An arginine on one helix of holo-[acyl-carrier-protein] synthase from Eubacteriales sits among a cluster of acidic side chains from the binder. Beside this positively charged edge lies a hydrophobic patch, with a glutamate and a lysine on its far side. The binder is a 64-residue helical miniprotein.

Target sequence: MIGVDMVEIERIKKLIEKNERFIERNFSEKERILFREKANPLQSISANFAGKEAVSKVFGTGIRGFNLNDISIERDDLGKPIVVLYNGALEQARRQRIQRVELSLSHTSEHAIAFAIAIFETT

Starting binder: QNPNDAFVWMGVSNAREAIEEGDRDFADYMIEFIEEELAHNPRLTRRQRRRLRRALRALRRAQQ

Structure prediction before any mutation:
């Protein structure tokens, strides 16, 4: 199962400017730590936001029983994005026998883009 | 894929959380966001509009 999403970075910027709680409500603590370590986090915030939707599309059932911060887009030691699922998102992946979700993030000056693919359990 | 999907998901999810927590200030913020999208975003699909309208009704009911 494949999920793709794209978001306008300017829309994210406006949401953050209107109410800083947008970040608190929609991103995990680990994601928020990542953003605080950057001088200009807007691209990373936008990419992670697109990543969450791309991952949710992998489930194929719509959003049920979980929130945006239950899909945490983190980074490994080499800076590669890693999908970490919590709570209802983790339970959904288990019901579908999804072992993990691989994620690719990219951006232009105007858009953040995410591509997600499910890796299923073999047995 | 439709570029509004993530924003509609955020709107629906955050509306639910604001109601559950009784957070009036955040609920007002979400009402404003949803109203602006419904009024001024011509690229929302019929399904997306329906989801946002449902969330908006729930927010307004919770404020009574």
């Amino acid at each position: 199962m494949i999920g793709v999403d794209m978001v306008e970075i300017e829309r994210i910027k406006k949401l953050i400017e209107k109410n800083e709680r947008f970040i608190e409500r929609n991103f995990s603590e680990k994601e928020r730590i990542l953003f605080r370590e950057k001088a200009n986090p807007l691209q990373s915030i936008s990419a992670n936001f697109a990543g969450k939707e791309a991952v949710s599309k992998v489930f194929g059932t719509g959003i049920r029983g979980f929130n945006l911060n239950d899909i945490s887009i983190e980074r490994d030691d080499l800076g590669k994005p890693i999908v970490v699922l919590y709570n209802g998102a983790l339970e959904q992946a288990r019901r579908q026998r999804i072992q993990r979700v691989e994620l690719s993030l990219s951006h232009t000056s105007e858009h953040a883009i995410a591509f997600a693919i499910a890796i299923f359990e073999t047995t | 894929q439709n570029p509004n999907d993530a924003f509609v998901w955020m709107g629906v999810s955050n509306a639910r959380e604001a109601i559950e927590e009784g957070d009036r200030d955040f609920a007002d913020y979400m009402i404003e966001f949803i109203e602006e999208e419904l009024a001024h975003n011509p690229r929302l699909t019929r399904r997306q509009r329906r989801r946002l309208r449902r969330a908006l009704r729930a927010l307004r009911r919770a404020q009574q």

All structures here are models, and every statement about binding is a prediction from a modeled interface, not a measurement.

The arginine is target R25, which pairs with binder E17, E21 and D23. The binder's first helix lays F7 and M10 across the patch around target L15 and F49, while its second helix brings F26, Y29 and F33 against target residues from L15 to R25. Each design mutates the baseline, meaning the best binder so far.

## Design 1: D5E

D5E is predicted to weaken binding. Binder D5, early in the first helix, forms a salt bridge with target K57 while lying close to the like-charged E53. Glutamate keeps the charge but loses the bridge, only grazing target E53 and I63. The extra methylene probably misplaces the carboxylate.

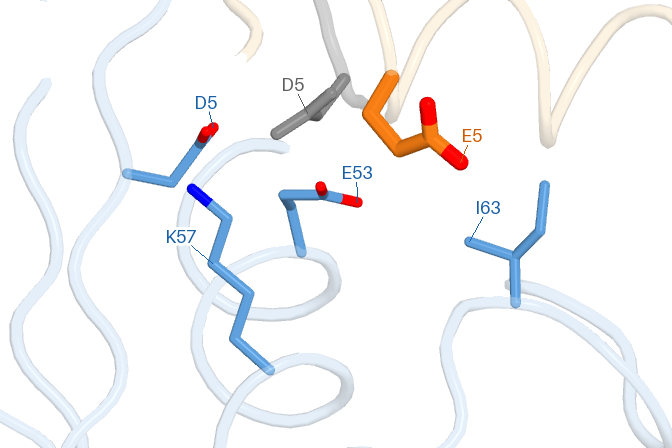
D5E near target D5, E53, K57 and I63, with the old side chain gray, the new one orange and target residues blue. Throughout, dashed lines are the polar contacts of just the one model drawn; a bond that most other predictions lack is treated as absent in the text.

## Design 2: E21L

E21L is predicted to weaken binding. At the end of the first helix, leucine gives up the glutamate's salt bridge with target R25 and makes little contact in return. The hydrogen bonds from binder E17 to target N67 and from binder Y29 to the target L15 backbone also disappear. A hydrocarbon side chain seems a poor partner for this charged edge.

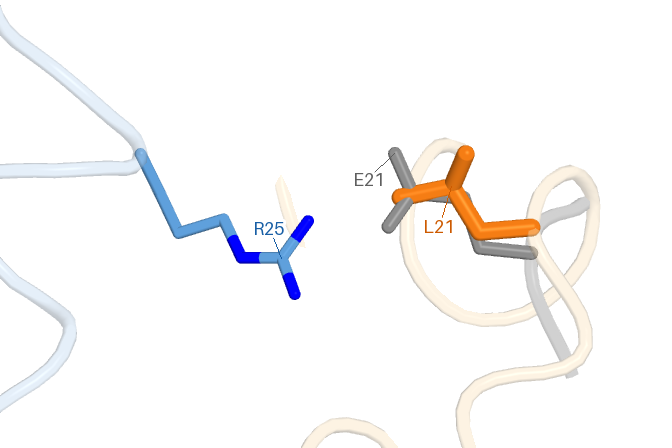
E21L beside target R25.

## Design 3: F26Y/Y29F

F26Y/Y29F is predicted to strengthen binding greatly, and it becomes the baseline. Both positions lie on the second helix. Y26 keeps the old ring's packing against target R21 and R25 and adds F22. F29 still rests on target K18 and N19, though it cannot make the tyrosine's hydrogen bond to the L15 backbone. Binder R43 loses its salt bridge with target E8.

The rings may simply fit better with the hydroxyl moved from one to the other. Because they change together, neither mutation can take the credit alone.

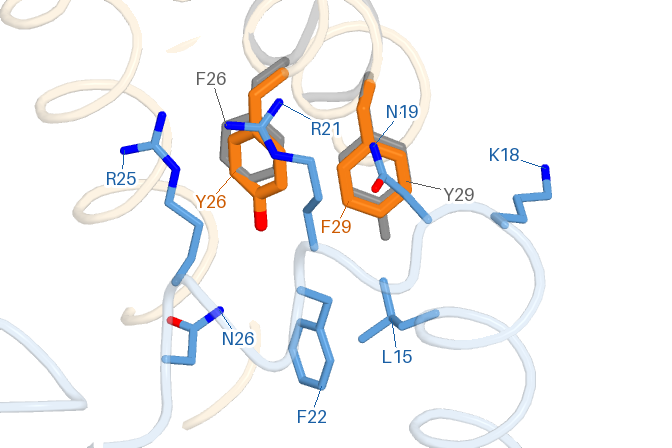
F26Y/Y29F among target L15, K18, N19, R21, F22, R25 and N26.

## Design 4: P3K

With P3K, binding is predicted to weaken. Binder P3, in the loop just before the first helix, lightly touches target M6 and R11. Lysine instead brushes target K57, and binder D5 loses its bridge to that residue. New salt bridges from binder E36 to target K18 and binder R43 to target E8 do not compensate. Proline's rigidity may help position the start of the helix.

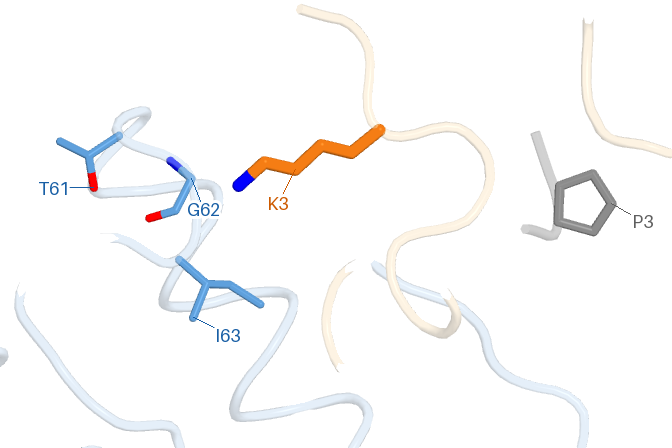
P3K near target T61, G62 and I63, with the old binder laid onto the new pose.

## Design 5: E21D

E21D is predicted to weaken binding. The shorter aspartate still pairs with target R25, but elsewhere the bridge from binder D5 to target K57 and the hydrogen bond from binder E17 to target N67 are lost. Taken with E21L, this suggests that position 21 needs both the charge and the reach of glutamate.

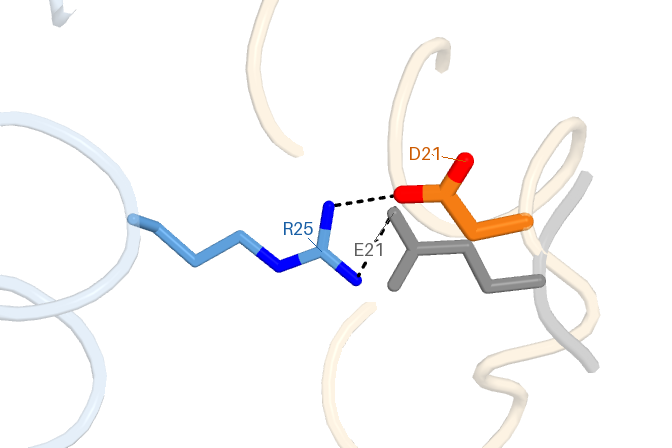
E21D beside target R25.

## Design 6: F7Y

F7Y is predicted to weaken binding sharply. Binder F7 nestles among target V7, R11, I12, L15 and F49. Tyrosine keeps R11, L15 and F49 but loses V7 and I12, and binder D5 again separates from target K57. The likely problem is the hydroxyl, which needs room and a polar partner in a largely hydrophobic pocket.

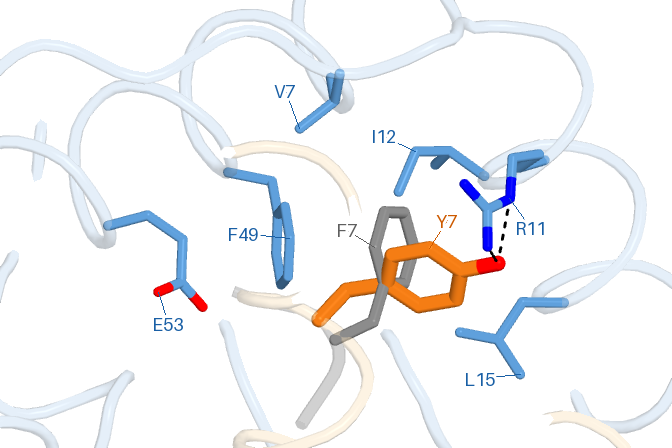
F7Y with target V7, R11, I12, L15, F49 and E53.

## Design 7: A18E

A18E leaves predicted binding essentially unchanged, so the baseline stands. Alanine on the first helix only skims target R25, whereas glutamate forms a salt bridge with it. However, binder E17 loses its own bridge to R25, and binder E32 loses one to target K18. The arginine appears to trade partners with no net benefit.

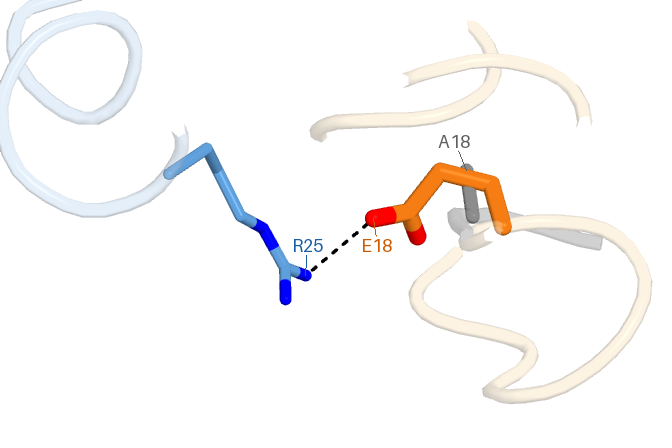
A18E beside target R25.

## Design 8: A6F/N14T

A large loss of binding is predicted for A6F/N14T. Binder A6 fits against target F49 and E53, and phenylalanine extends that contact to I63 and L68. Further along the helix, threonine gives up the hydrogen bond that binder N14 makes with target N26. The bridge from binder D5 to target K57 also breaks. Crowding at position 6, the missing hydrogen bond or both could be responsible.

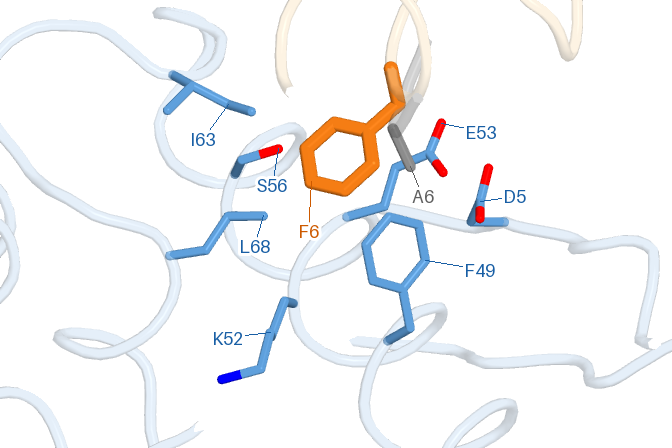
A6F among target D5, F49, K52, E53, S56, I63 and L68.

## Design 9: M10Y/F29T

M10Y/F29T is predicted to weaken binding severely. Binder M10 fills the space between target L15, F22, F49 and L68. Tyrosine keeps only L68 of these, turning toward I63 and hydrogen bonding to N26. T29 stays on target K18 and N19 and gains a hydrogen bond to N19.

The whole binder shifts, breaking the links from binder N4 to target R11 and binder D5 to target K57. New hydrogen bonds seem a poor exchange for hydrophobic packing, though the two mutations' effects cannot be separated.

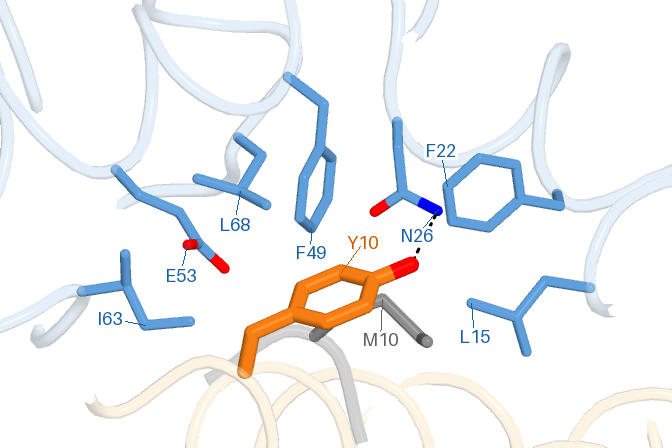
M10Y among target L15, F22, N26, F49, E53, I63 and L68.

## Design 10: E17H

E17H is predicted to weaken binding. Binder E17 links two parts of the site, forming a salt bridge with target R25 and a hydrogen bond with the loop residue N67. Histidine preserves the N67 contact but, being mostly neutral, cannot replace the bridge. That loss plausibly matters, although binder D5 also lets go of target K57.

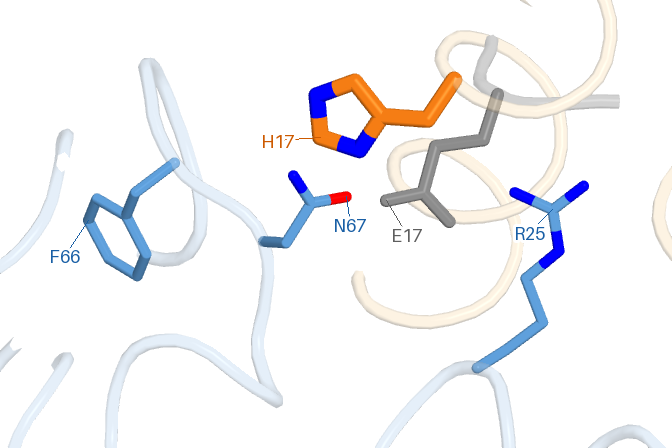
E17H with target R25, F66 and N67.

## Design 11: R16F/F29L

Binding is predicted to weaken with R16F/F29L. Binder R16 hydrogen bonds to target N67, while phenylalanine there finds no lasting contact. L29 scarcely reaches target K18 and N19, where the ring packed well. Binder Y26 gains a hydrogen bond to target N19 but leaves F22, and binder D5 loses target K57. Both mutations remove contacts, so either could be the cause.

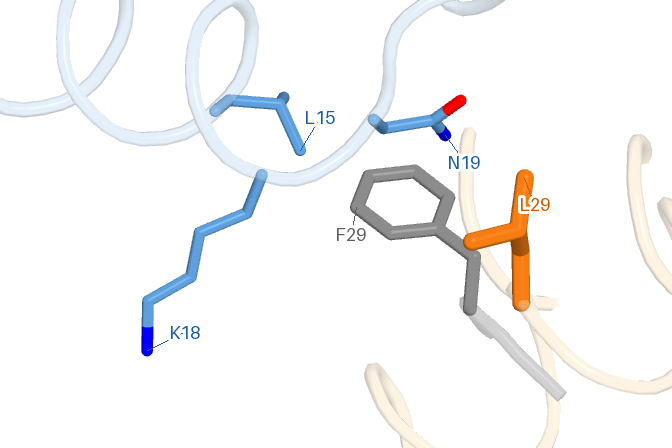
F29L beside target L15, K18 and N19.

## Design 12: P3M

P3M is predicted to weaken binding. Methionine packs against target M6, which proline only grazes, yet binder D5 loses its bridge to target K57. As with P3K, the proline's hold on the backbone may be worth more than what a longer side chain can reach.

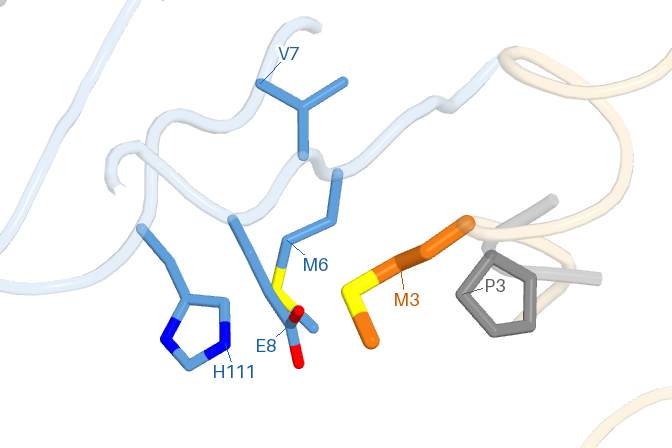
P3M near target M6, V7, E8 and H111.

## Design 13: P3F

P3F is predicted to weaken binding substantially. The ring makes no stable contact with the target. Next to it, binder N4 loses its hydrogen bond to target R11, and binder D5 no longer packs against target K57. Charged, flexible and aromatic replacements all disturb this end of the helix, which supports a structural role for proline.

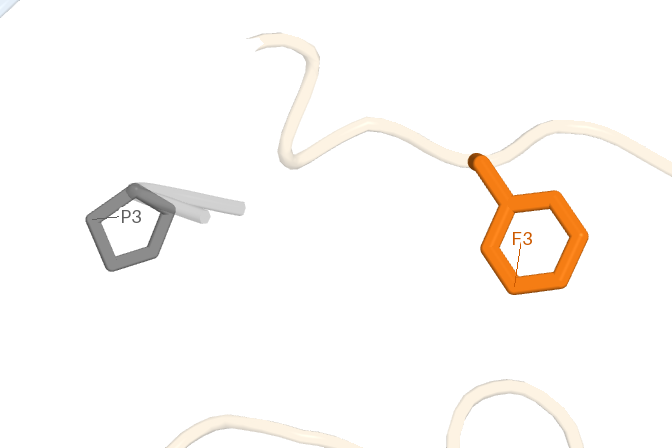
P3F with the old binder laid onto the new pose and no target residue close enough to draw.

## Design 14: W9R

W9R is predicted to strengthen binding and becomes the baseline, joining F26Y/Y29F. On the first helix, tryptophan packs against target K52, E53, S56, F66 and L68. Arginine keeps E53, S56 and L68 and adds a salt bridge to E53. The backbone of binder P3 gains a hydrogen bond to target R11, while binder E17 loses its hydrogen bond to target N67 and binder E32 its bridge to target K18.

Arginine probably suits this partly polar spot because its long stem can pack while its tip answers the target's negative charge.

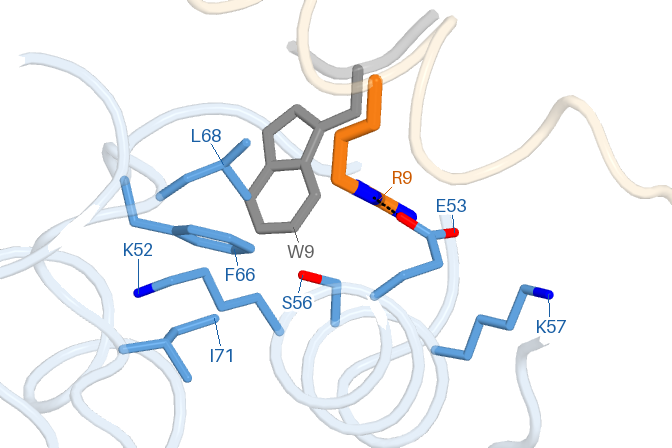
W9R among target K52, E53, S56, K57, F66, L68 and I71.

## Design 15: A6H

A6H is predicted to weaken binding heavily. Histidine retains alanine's contacts with target F49 and E53, adds target V7 and hydrogen bonds to target D5. However, the binder P3 backbone loses its bond to target R11. This single mutation, consistent with the design containing A6F, suggests that a ring at position 6 keeps the helix from seating properly.

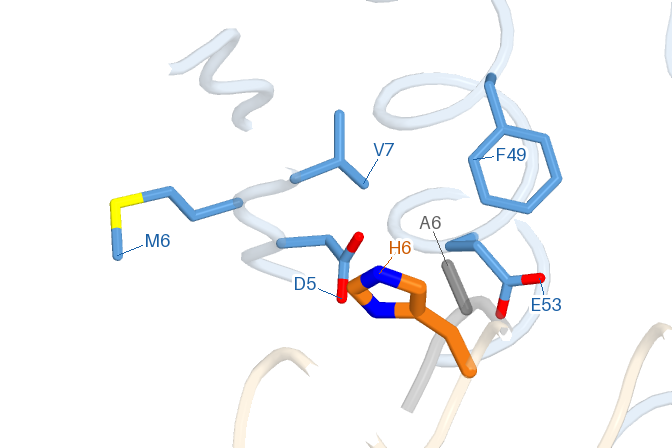
A6H with target D5, M6, V7, F49 and E53.

## Design 16: M10I/N14D

For M10I/N14D, the prediction is much weaker binding. Isoleucine keeps target F49 and L68 but exchanges L15 and F22 for E53 and I63. D14 retains the hydrogen bond to target N26 and adds a salt bridge and a backbone hydrogen bond with R25. The binder P3 backbone loses target R11.

As in the design containing M10Y, position 10 leaves L15 and F22, hinting that methionine's unbranched reach matters. Neither design isolates that effect, and another acid near R25 could also carry a cost.

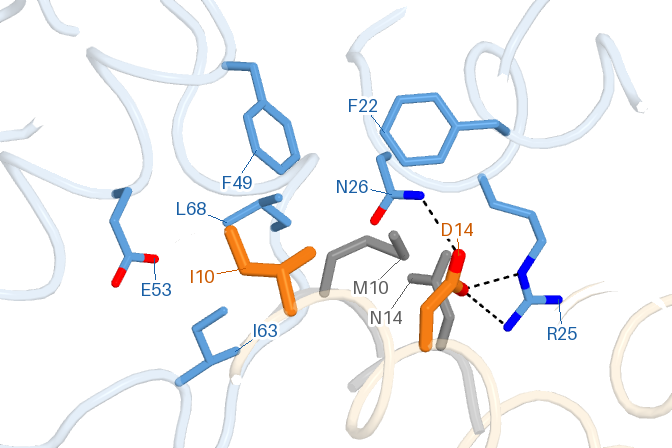
M10I/N14D among target F22, R25, N26, F49, E53, I63 and L68.

## Design 17: Q1M

Q1M makes no appreciable difference to predicted binding and is not kept. The N-terminal glutamine has no persistent contact, while methionine lies against target V4, D5 and M6. Packing by a mobile chain end may contribute little.

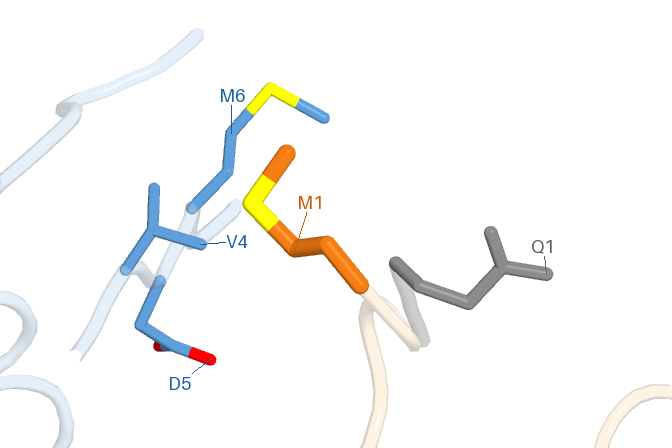
Q1M beside target V4, D5 and M6.

## Design 18: D5Y

D5Y is predicted to weaken binding. Binder D5 sits near the target's acidic D5 and E53, so removing its charge might relieve some repulsion. But tyrosine forfeits the bridge to target K57 and finds no stable contact, while binder A6 lifts away from target F49 and E53. Together with D5E, this suggests that a short acid suits the position despite its neighbors.

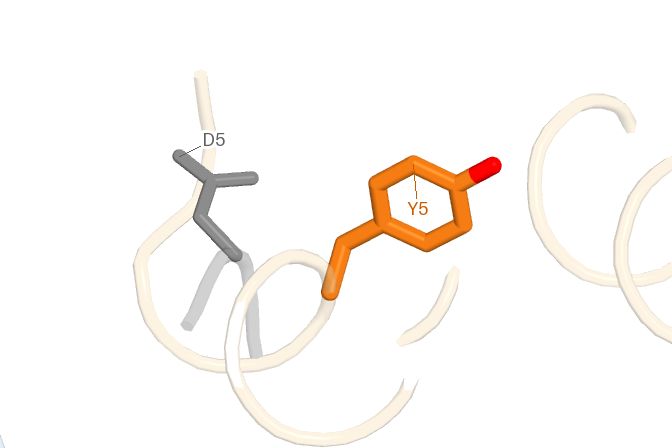
D5Y with the old binder laid onto the new pose and no target residue close enough to draw.

## The final design

The best binder is design 14, which carries W9R/F26Y/Y29F. It is predicted to bind far more strongly than the starting sequence, and its interface is modeled with confidence.

Final binder: QNPNDAFVRMGVSNAREAIEEGDRDYADFMIEFIEEELAHNPRLTRRQRRRLRRALRALRRAQQ

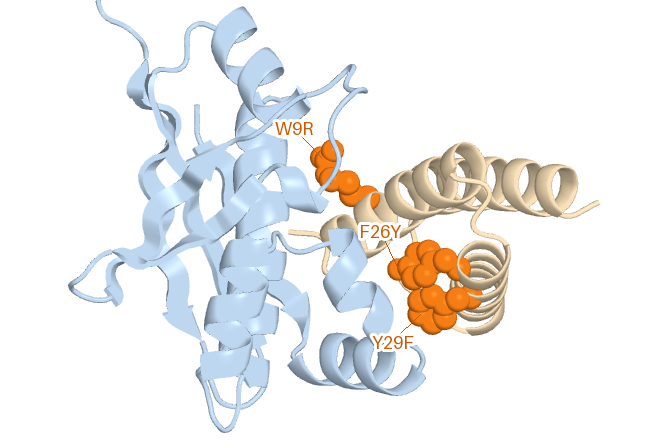
The final complex, with the target pale blue, the binder pale orange and the side chains changed by W9R/F26Y/Y29F as orange spheres.

## What the target wants

At the hydrophobic center, around target L15 and F49, the predictions favor phenylalanine at binder position 7, a small alanine at 6 and, less certainly, methionine at 10. On the second helix they favor Y26 and F29 as a pair, lying against target K18, N19, R21, F22 and R25.

Around that center, the models favor charges of the right sign and length: arginine at binder position 9 for target E53, aspartate at 5 for target K57, and glutamates at 17 and 21 for target R25. Proline is preferred at 3. Binder N14 and R16 supply hydrogen bonds to target N26 and N67, though neither is changed on its own.

The predictions argue against a hydroxyl on the ring at 7, bulk at 6, replacing the proline and resizing the acids at 5 and 21. Extra contacts alone are a poor guide: another acid at 18 and new packing at the N-terminus bring no predicted gain.